# A nanobody against a PA2169 family four-helix-bundle protein

The target, a PA2169 family protein from Sphingobacterium: MDAVKKTVDLTNQLIGINNDRQTWYTKALNELTGIENLDLKSILEELLEQAKKFANELSPFVVINGQEPATNTTISGRFQFFWSDIRSTLAQLERKQLLVECEQIENTTRDLYKNVLDHAPHLSDKLVTVLQTQVEIHHMSYEKIHALK

The starting nanobody, numbered sequentially: QVQLVESGGGLVQPGGSLRLSCAASGFTFSNSLMGWFRQDPGKEREFVAALRISLGATAYADSVKGRFTISRDNAKNTLYLQMNNPKPEDTAVYYCARGDNYWYSDDPEDWDYWGQGTQVTVSS

The two are predicted to dock like this:
């Protein structure tokens, strides 16, 4: 696989997982209620905005190579299939379990970034710099989830 | 090591029912994405259903929706597929699978562990 095709493929995987993060956190925020969850809402809003920013920063690396950025992930359309089944579950979820779900989502995100960065010799220096910055920002947000557990 | 062991397959009449089981070990079942696929000879594996164990959240292929129900028993680390009103088209080898990501996928390559499969035959 040439460097252009590898770059597009790996970058679209990251755009896709960030689109999944946006969908999940949007749905979770719609179900959170109560003043006792204001700190949790703040962190979920931060993660939502982070996911939007990350996808936007990555899109140029797909477009400049003549390709379309992912509008859904490999699995984001299938998350829409979940929504009608899980809405009542999300509405009743205990704070502790919601934090566990967030942690698992962000673990999946971290692991994908690590896998993509393991291919750094095939990626442009500009893209690697963007990814390393995103990883650092993501790590700081991840630690906030961990602190609330 | 991860193990998935399917059981419960066999012959069933159209309009009857059959329940498949998948005994899981070697990983934290309660925090996993689990699913069922099926395969006809000479064809690729086809997605049937997925379950996010922690949430009880499910997804189904359109061809089985309303007839099949995926469920689990956390105490037994066991995944189930209840097959109601099976049709001859449901005849296949059924595989239990564990997903690699938080998110489900209908692409078999996005699932990292598989059972050996159990044959379901719906009489015509």
């Amino acid at each position: 696989m040439d460097a252009v095709k590898k770059t597009v493929d790996l970058t679209n995987q990251l755009i896709g997982i960030n689109n999944d993060r946006q969908t999940w956190y949007t749905k979770a925020l719609n179900e959170l209620t109560g003043i006792e969850n204001l700190d949790l809402k703040s962190i979920l809003e931060e993660l939502l905005e982070q996911a939007k920013k990350f996808a936007n920063e990555l899109s140029p690396f797909v477009v400049i190579n003549g390709q379309e950025p992912a509008t859904n992930t490999t699995i984001s359309g299938r998350f829409q299939f979940f929504w009608s089944d899980i809405r009542s579950t999300l509405a009743q979820l205990e704070r502790k379990q919601l934090l566990v779900e967030c942690e698992q989502i962000e673990n999946t995100t971290r692991d994908l970034y690590k896998n993509v960065l393991d291919h750094a010799p095939h990626l442009s220096d500009k893209l690697v710099t963007v990814l390393q910055t995103q990883v650092e920002i993501h790590h700081m947000s991840y630690e906030k989830i961990h602190a609330l557990k | 090591q991860v193990q998935l062991v399917e059981s419960g397959g066999g012959l069933v009449q159209p309009g009857g029912s059959l329940r498949l089981s998948c005994a899981a070990s070697g990983f934290t079942f309660s925090n996993s994405l689990m699913g069922w696929f099926r395969q006809d000879p000479g064809k690729e594996r086809e997605f049937v259903a997925a379950l996010r164990i922690s949430l009880g959240a499910t997804a189904y292929a359109d061809s089985v929706k309303g007839r099949f129900t995926i469920s689990r028993d956390n105490a037994k680390n066991t995944l189930y597929l209840q097959m109601n009103n099976p049709k001859p088209e449901d005849t296949a080898v059924y595989y239990c699978a564990r997903g690699d990501n938080y998110w489900y996928s209908d692409d078999p390559e996005d699932w990292d562990y598989w059972g050996q499969g159990t044959q379901v035959t719906v009489s015509s």

Every structure and binding outcome here comes from computation rather than experiment.

## Polar side chains in CDR3 and CDR2

Problem: The starting design is our baseline, and its CDR3 residue S105 hydrogen-bonds to target R78. Is the predicted effect of S105I on affinity enhancing, neutral or detrimental?

Solution: Strongly detrimental. The candidate has no reliable pose. Isoleucine lacks the hydroxyl, and its branched bulk may disturb the loop.

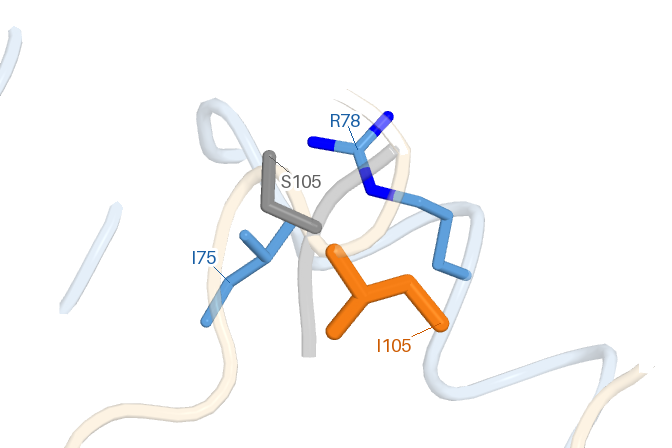
S105I laid onto the baseline pose near target I75 and R78, with the old side chain gray, the new one orange and target residues blue. The close-ups each come from a single predicted structure, whose polar contacts are dashed; the text goes by what most predictions agree on, which may be fewer bonds.

Problem: In CDR2, R52 rests against target F82. Would R52Q make the binder better?

Solution: Probably not; it looks far worse, with no convincing docking. Arginine's reach and charge may both matter beside the aromatic ring.

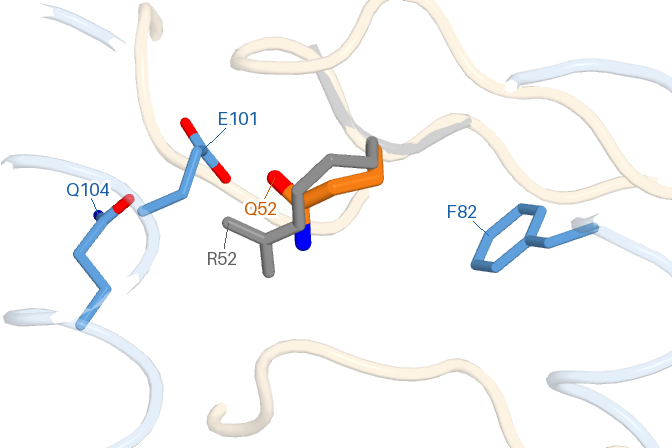
R52Q laid onto the baseline pose, with target F82, E101 and Q104.

Problem: Nearby, binder S54 hydrogen-bonds to target E101. What does S54A do to predicted affinity?

Solution: It lowers it sharply, leaving the pose uncertain. Alanine removes only the hydroxyl, suggesting that this bond to the carboxylate is important.

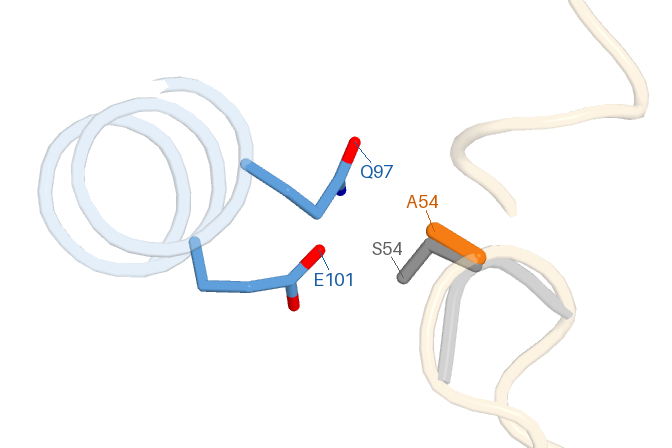
S54A laid onto the baseline pose, with target Q97 and E101.

## CDR3 and CDR1 along the target helices

Problem: CDR3's Y104 lies against target R78, F81 and F82, and hydrogen-bonds to that arginine's backbone. Is Y104P tolerated without loss of predicted affinity?

Solution: Yes, and predicted affinity even improves, so this becomes the baseline. Proline keeps only the contact with target F82. However, binder R52 gains a salt bridge to target E101 and a hydrogen bond to target Q104, while binder L55 reaches target I86. A smaller, stiffer residue may let CDR2 settle closer.

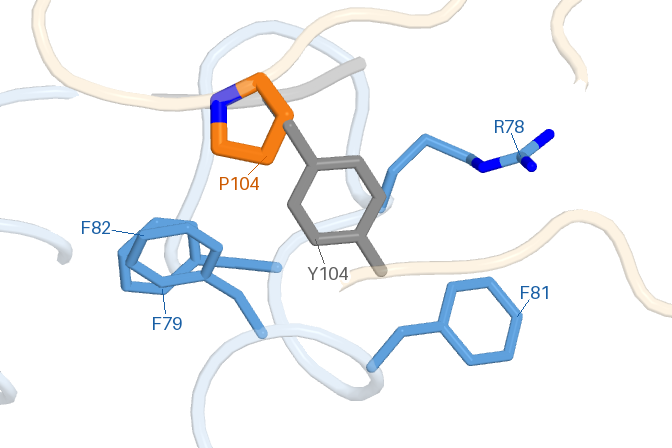
Y104P with target R78, F79, F81 and F82.

Problem: In the new baseline, CDR1's N31 hydrogen-bonds to target Q97 and makes a backbone hydrogen bond with target Q104. How does N31D compare in predicted affinity?

Solution: It falls short of the baseline. Aspartate only grazes those glutamines, and target F82 loses both its backbone bond with binder T58 and its packing with binder P104. Replacing an amide donor with a negative charge may shift the whole nanobody.

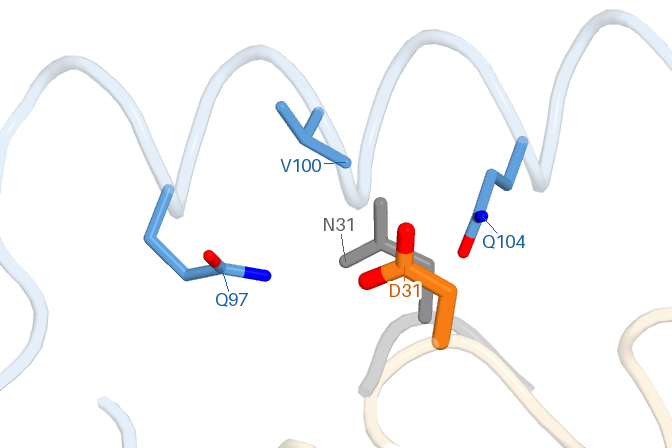
N31D with target Q97, V100 and Q104.

## The middle of CDR3

Problem: Binder W103 nestles among target I17, D20, W83 and I105. If W103F were built, would it beat the baseline at binding?

Solution: Probably not; it is predicted to fall far short, without a dependable pose. A single ring likely underfills this mostly hydrophobic pocket.

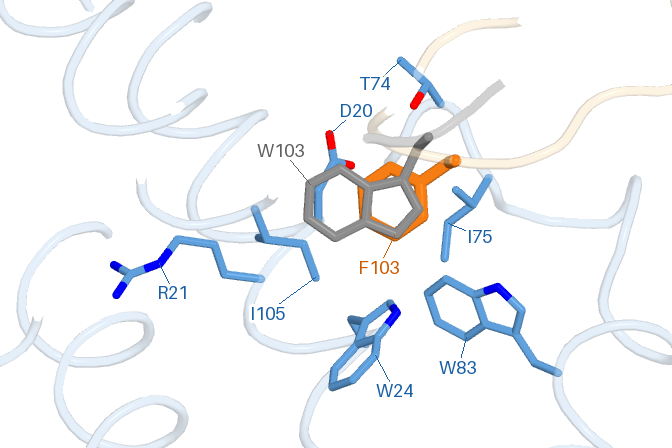
W103F with target D20, R21, W24, T74, I75, W83 and I105.

Problem: W103Y puts tyrosine into the same pocket, against target I17, D20, W83 and I105 in the baseline. Would you class its predicted effect as enhancing, neutral or detrimental?

Solution: Severely detrimental, again with unresolved docking. Both smaller aromatics fare badly, so tryptophan's broad double ring seems to be what fits.

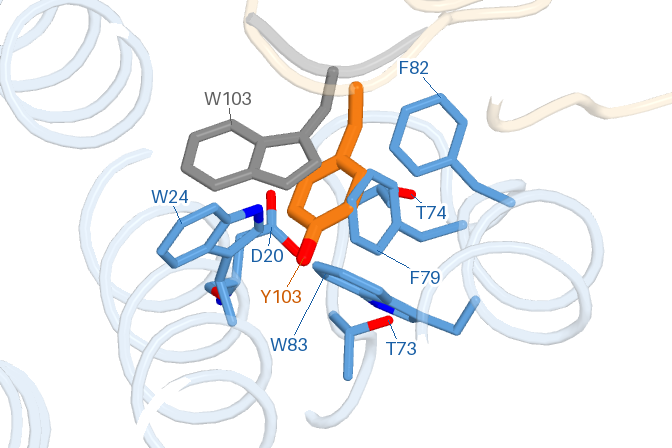
W103Y laid onto the baseline pose, with target D20, W24, T73, T74, F79, F82 and W83.

Problem: Binder Y102 hydrogen-bonds to target W24 and E101, presses against target E101, Q104 and I105, and forms a backbone hydrogen bond with target T108. Would Y102L improve the binder?

Solution: Probably not; it looks much worse and cannot be placed reliably. Leucine is hydrophobic but offers neither the flat ring nor the hydroxyl this site appears to use.

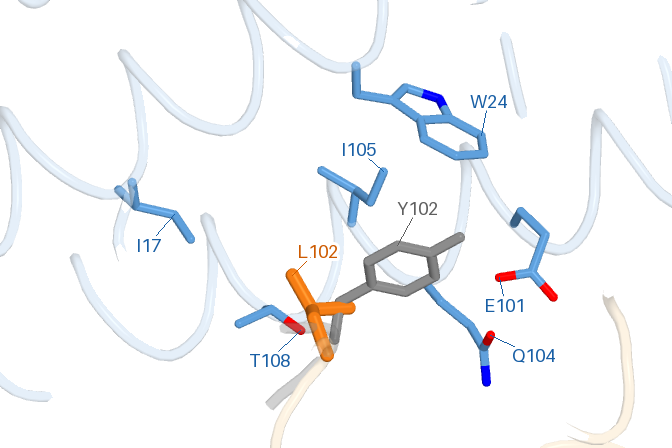
Y102L with target I17, W24, E101, Q104, I105 and T108.

Problem: Since Y104P, binder S105 has no persistent contact with the target. What happens to predicted affinity with S105G?

Solution: It drops steeply, and no clear pose emerges. Contacts do not explain this. With isoleucine also disfavored, serine may help maintain the loop's shape.

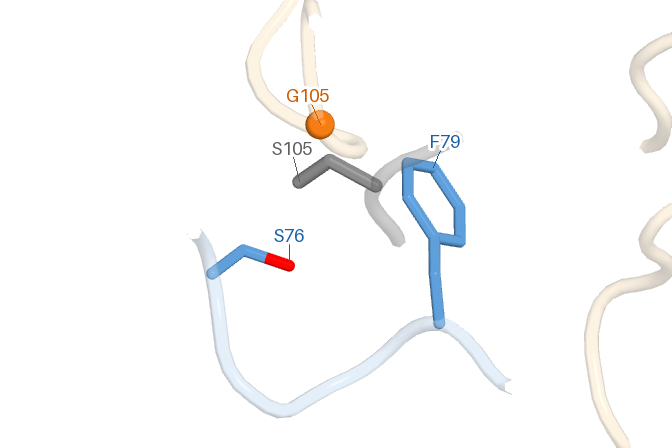
S105G with target S76 and F79.

## CDR2 and the flanks of CDR3

Problem: Binder S54 still hydrogen-bonds to target E101. Is S54H tolerated without a predicted loss of affinity?

Solution: No, much of the predicted affinity is lost, along with any firm pose. Histidine can donate a hydrogen bond but is probably too large here. Together with alanine, this points to a small hydroxyl.

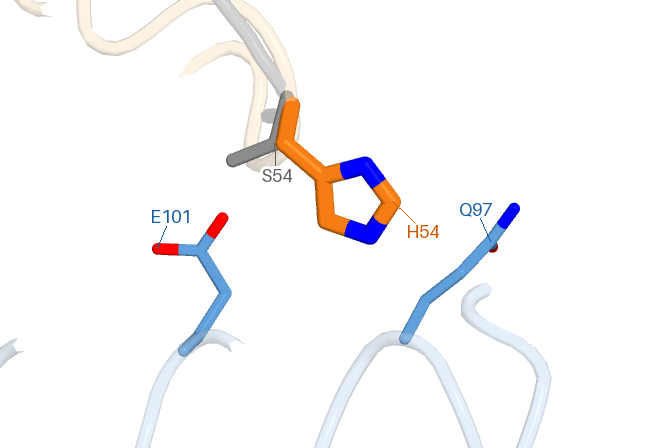
S54H with target Q97 and E101.

Problem: Return to binder Y102, which engages target W24, E101, Q104, I105 and T108. How does Y102P compare with the baseline in predicted affinity?

Solution: It falls far below, with no trustworthy placement. Like leucine, proline gives up the ring and hydroxyl. It also lacks a backbone NH and may distort the loop.

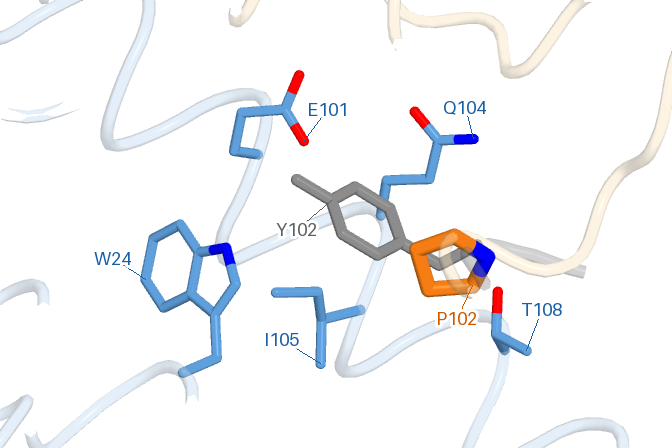
Y102P with target W24, E101, Q104, I105 and T108.

Problem: CDR3's D106 leans on target R78 and forms a salt bridge with it. If built, would D106I outbind the baseline?

Solution: Probably not; it is expected to trail badly, and its docking is indefinite. Isoleucine cannot pair with the arginine's charge, the likely cause.

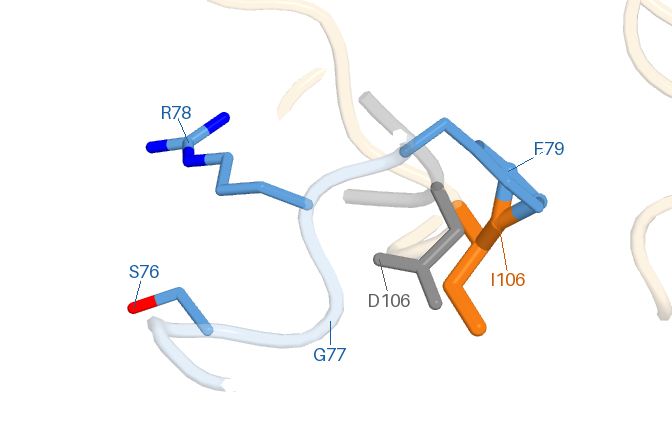
D106I with target S76, G77, R78 and F79.

Problem: CDR2's L55 sits against target I86, T89, L93 and E101, with a backbone hydrogen bond to target T89. Is L55G predicted to be enhancing, neutral or detrimental?

Solution: Highly detrimental; no stable placement is found. Glycine presumably leaves a largely hydrophobic patch uncovered and loosens the loop.

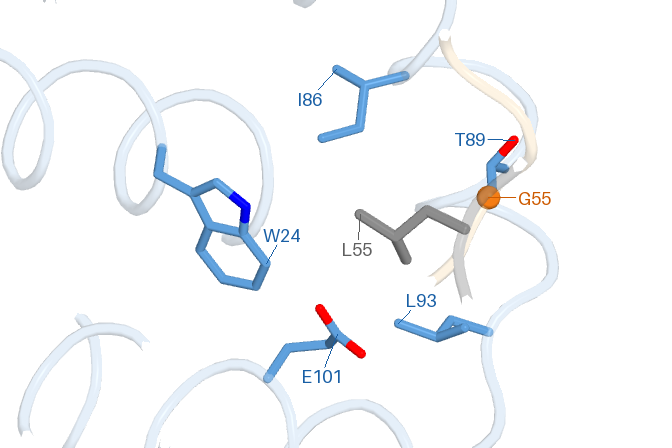
L55G laid onto the baseline pose, with target W24, I86, T89, L93 and E101.

Problem: Binder R52 now touches target F82, salt-bridges to target E101 and hydrogen-bonds to target Q104. Would R52I make a better binder?

Solution: Probably not; it looks far worse, and the pose is again doubtful. Neither polar glutamine nor hydrophobic isoleucine substitutes, suggesting a need for a long, positively charged side chain.

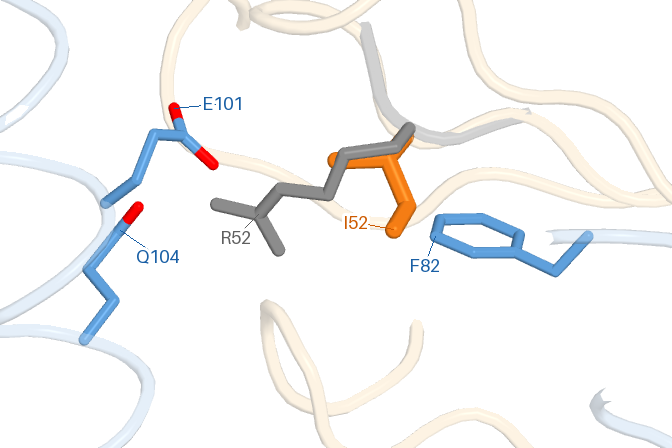
R52I laid onto the baseline pose, with target F82, E101 and Q104.

Problem: CDR3's N101 rests on target T108. What does N101S do to predicted affinity?

Solution: It raises it, and the mutation is kept. Serine only brushes target T108, and binder R52 loses its salt bridge to target E101. The contacts do not explain the gain, though a smaller side chain may ease the loop's fit.

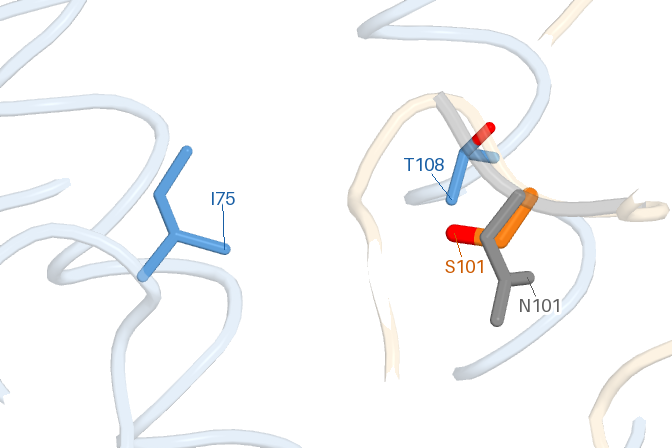
N101S with target I75 and T108.

## The whole interface

The best design carries Y104P and N101S. It is predicted to bind far better than the start, with moderate confidence in the modelled interface.

Its sequence: QVQLVESGGGLVQPGGSLRLSCAASGFTFSNSLMGWFRQDPGKEREFVAALRISLGATAYADSVKGRFTISRDNAKNTLYLQMNNPKPEDTAVYYCARGDSYWPSDDPEDWDYWGQGTQVTVSS

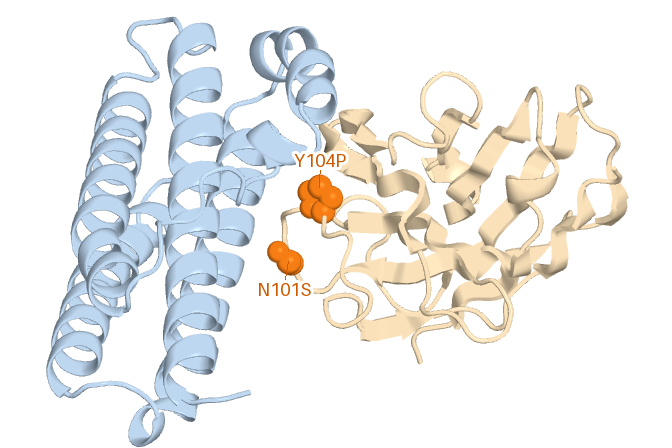
The final complex, with the target pale blue, the binder pale orange and the side chains that differ from the start as orange spheres.

In CDR3, the predictions favor tryptophan at binder position 103, filling the pocket of target I17, D20, W24, I75, W83 and I105. They favor tyrosine at 102, bonding to target W24 and E101, and aspartate at 106, opposite target R78. Compact residues suit the positions between and beside these: proline at 104, against target I75, F79 and F82, and serine at 101 and 105.

In CDR2, they favor arginine at 52 against target F82, even without its salt bridge, serine at 54 for target E101, and leucine at 55 over target I86, T89 and L93. Binder A57, T58 and A59 also meet target F82, and framework F47 and K65 touch target F79 and F81 respectively, though no candidate tests these.

The predictions disfavor shrinking the hydrophobic anchors, neutralizing binder R52 or D106, replacing binder S54 or S105, and putting a negative charge at binder position 31.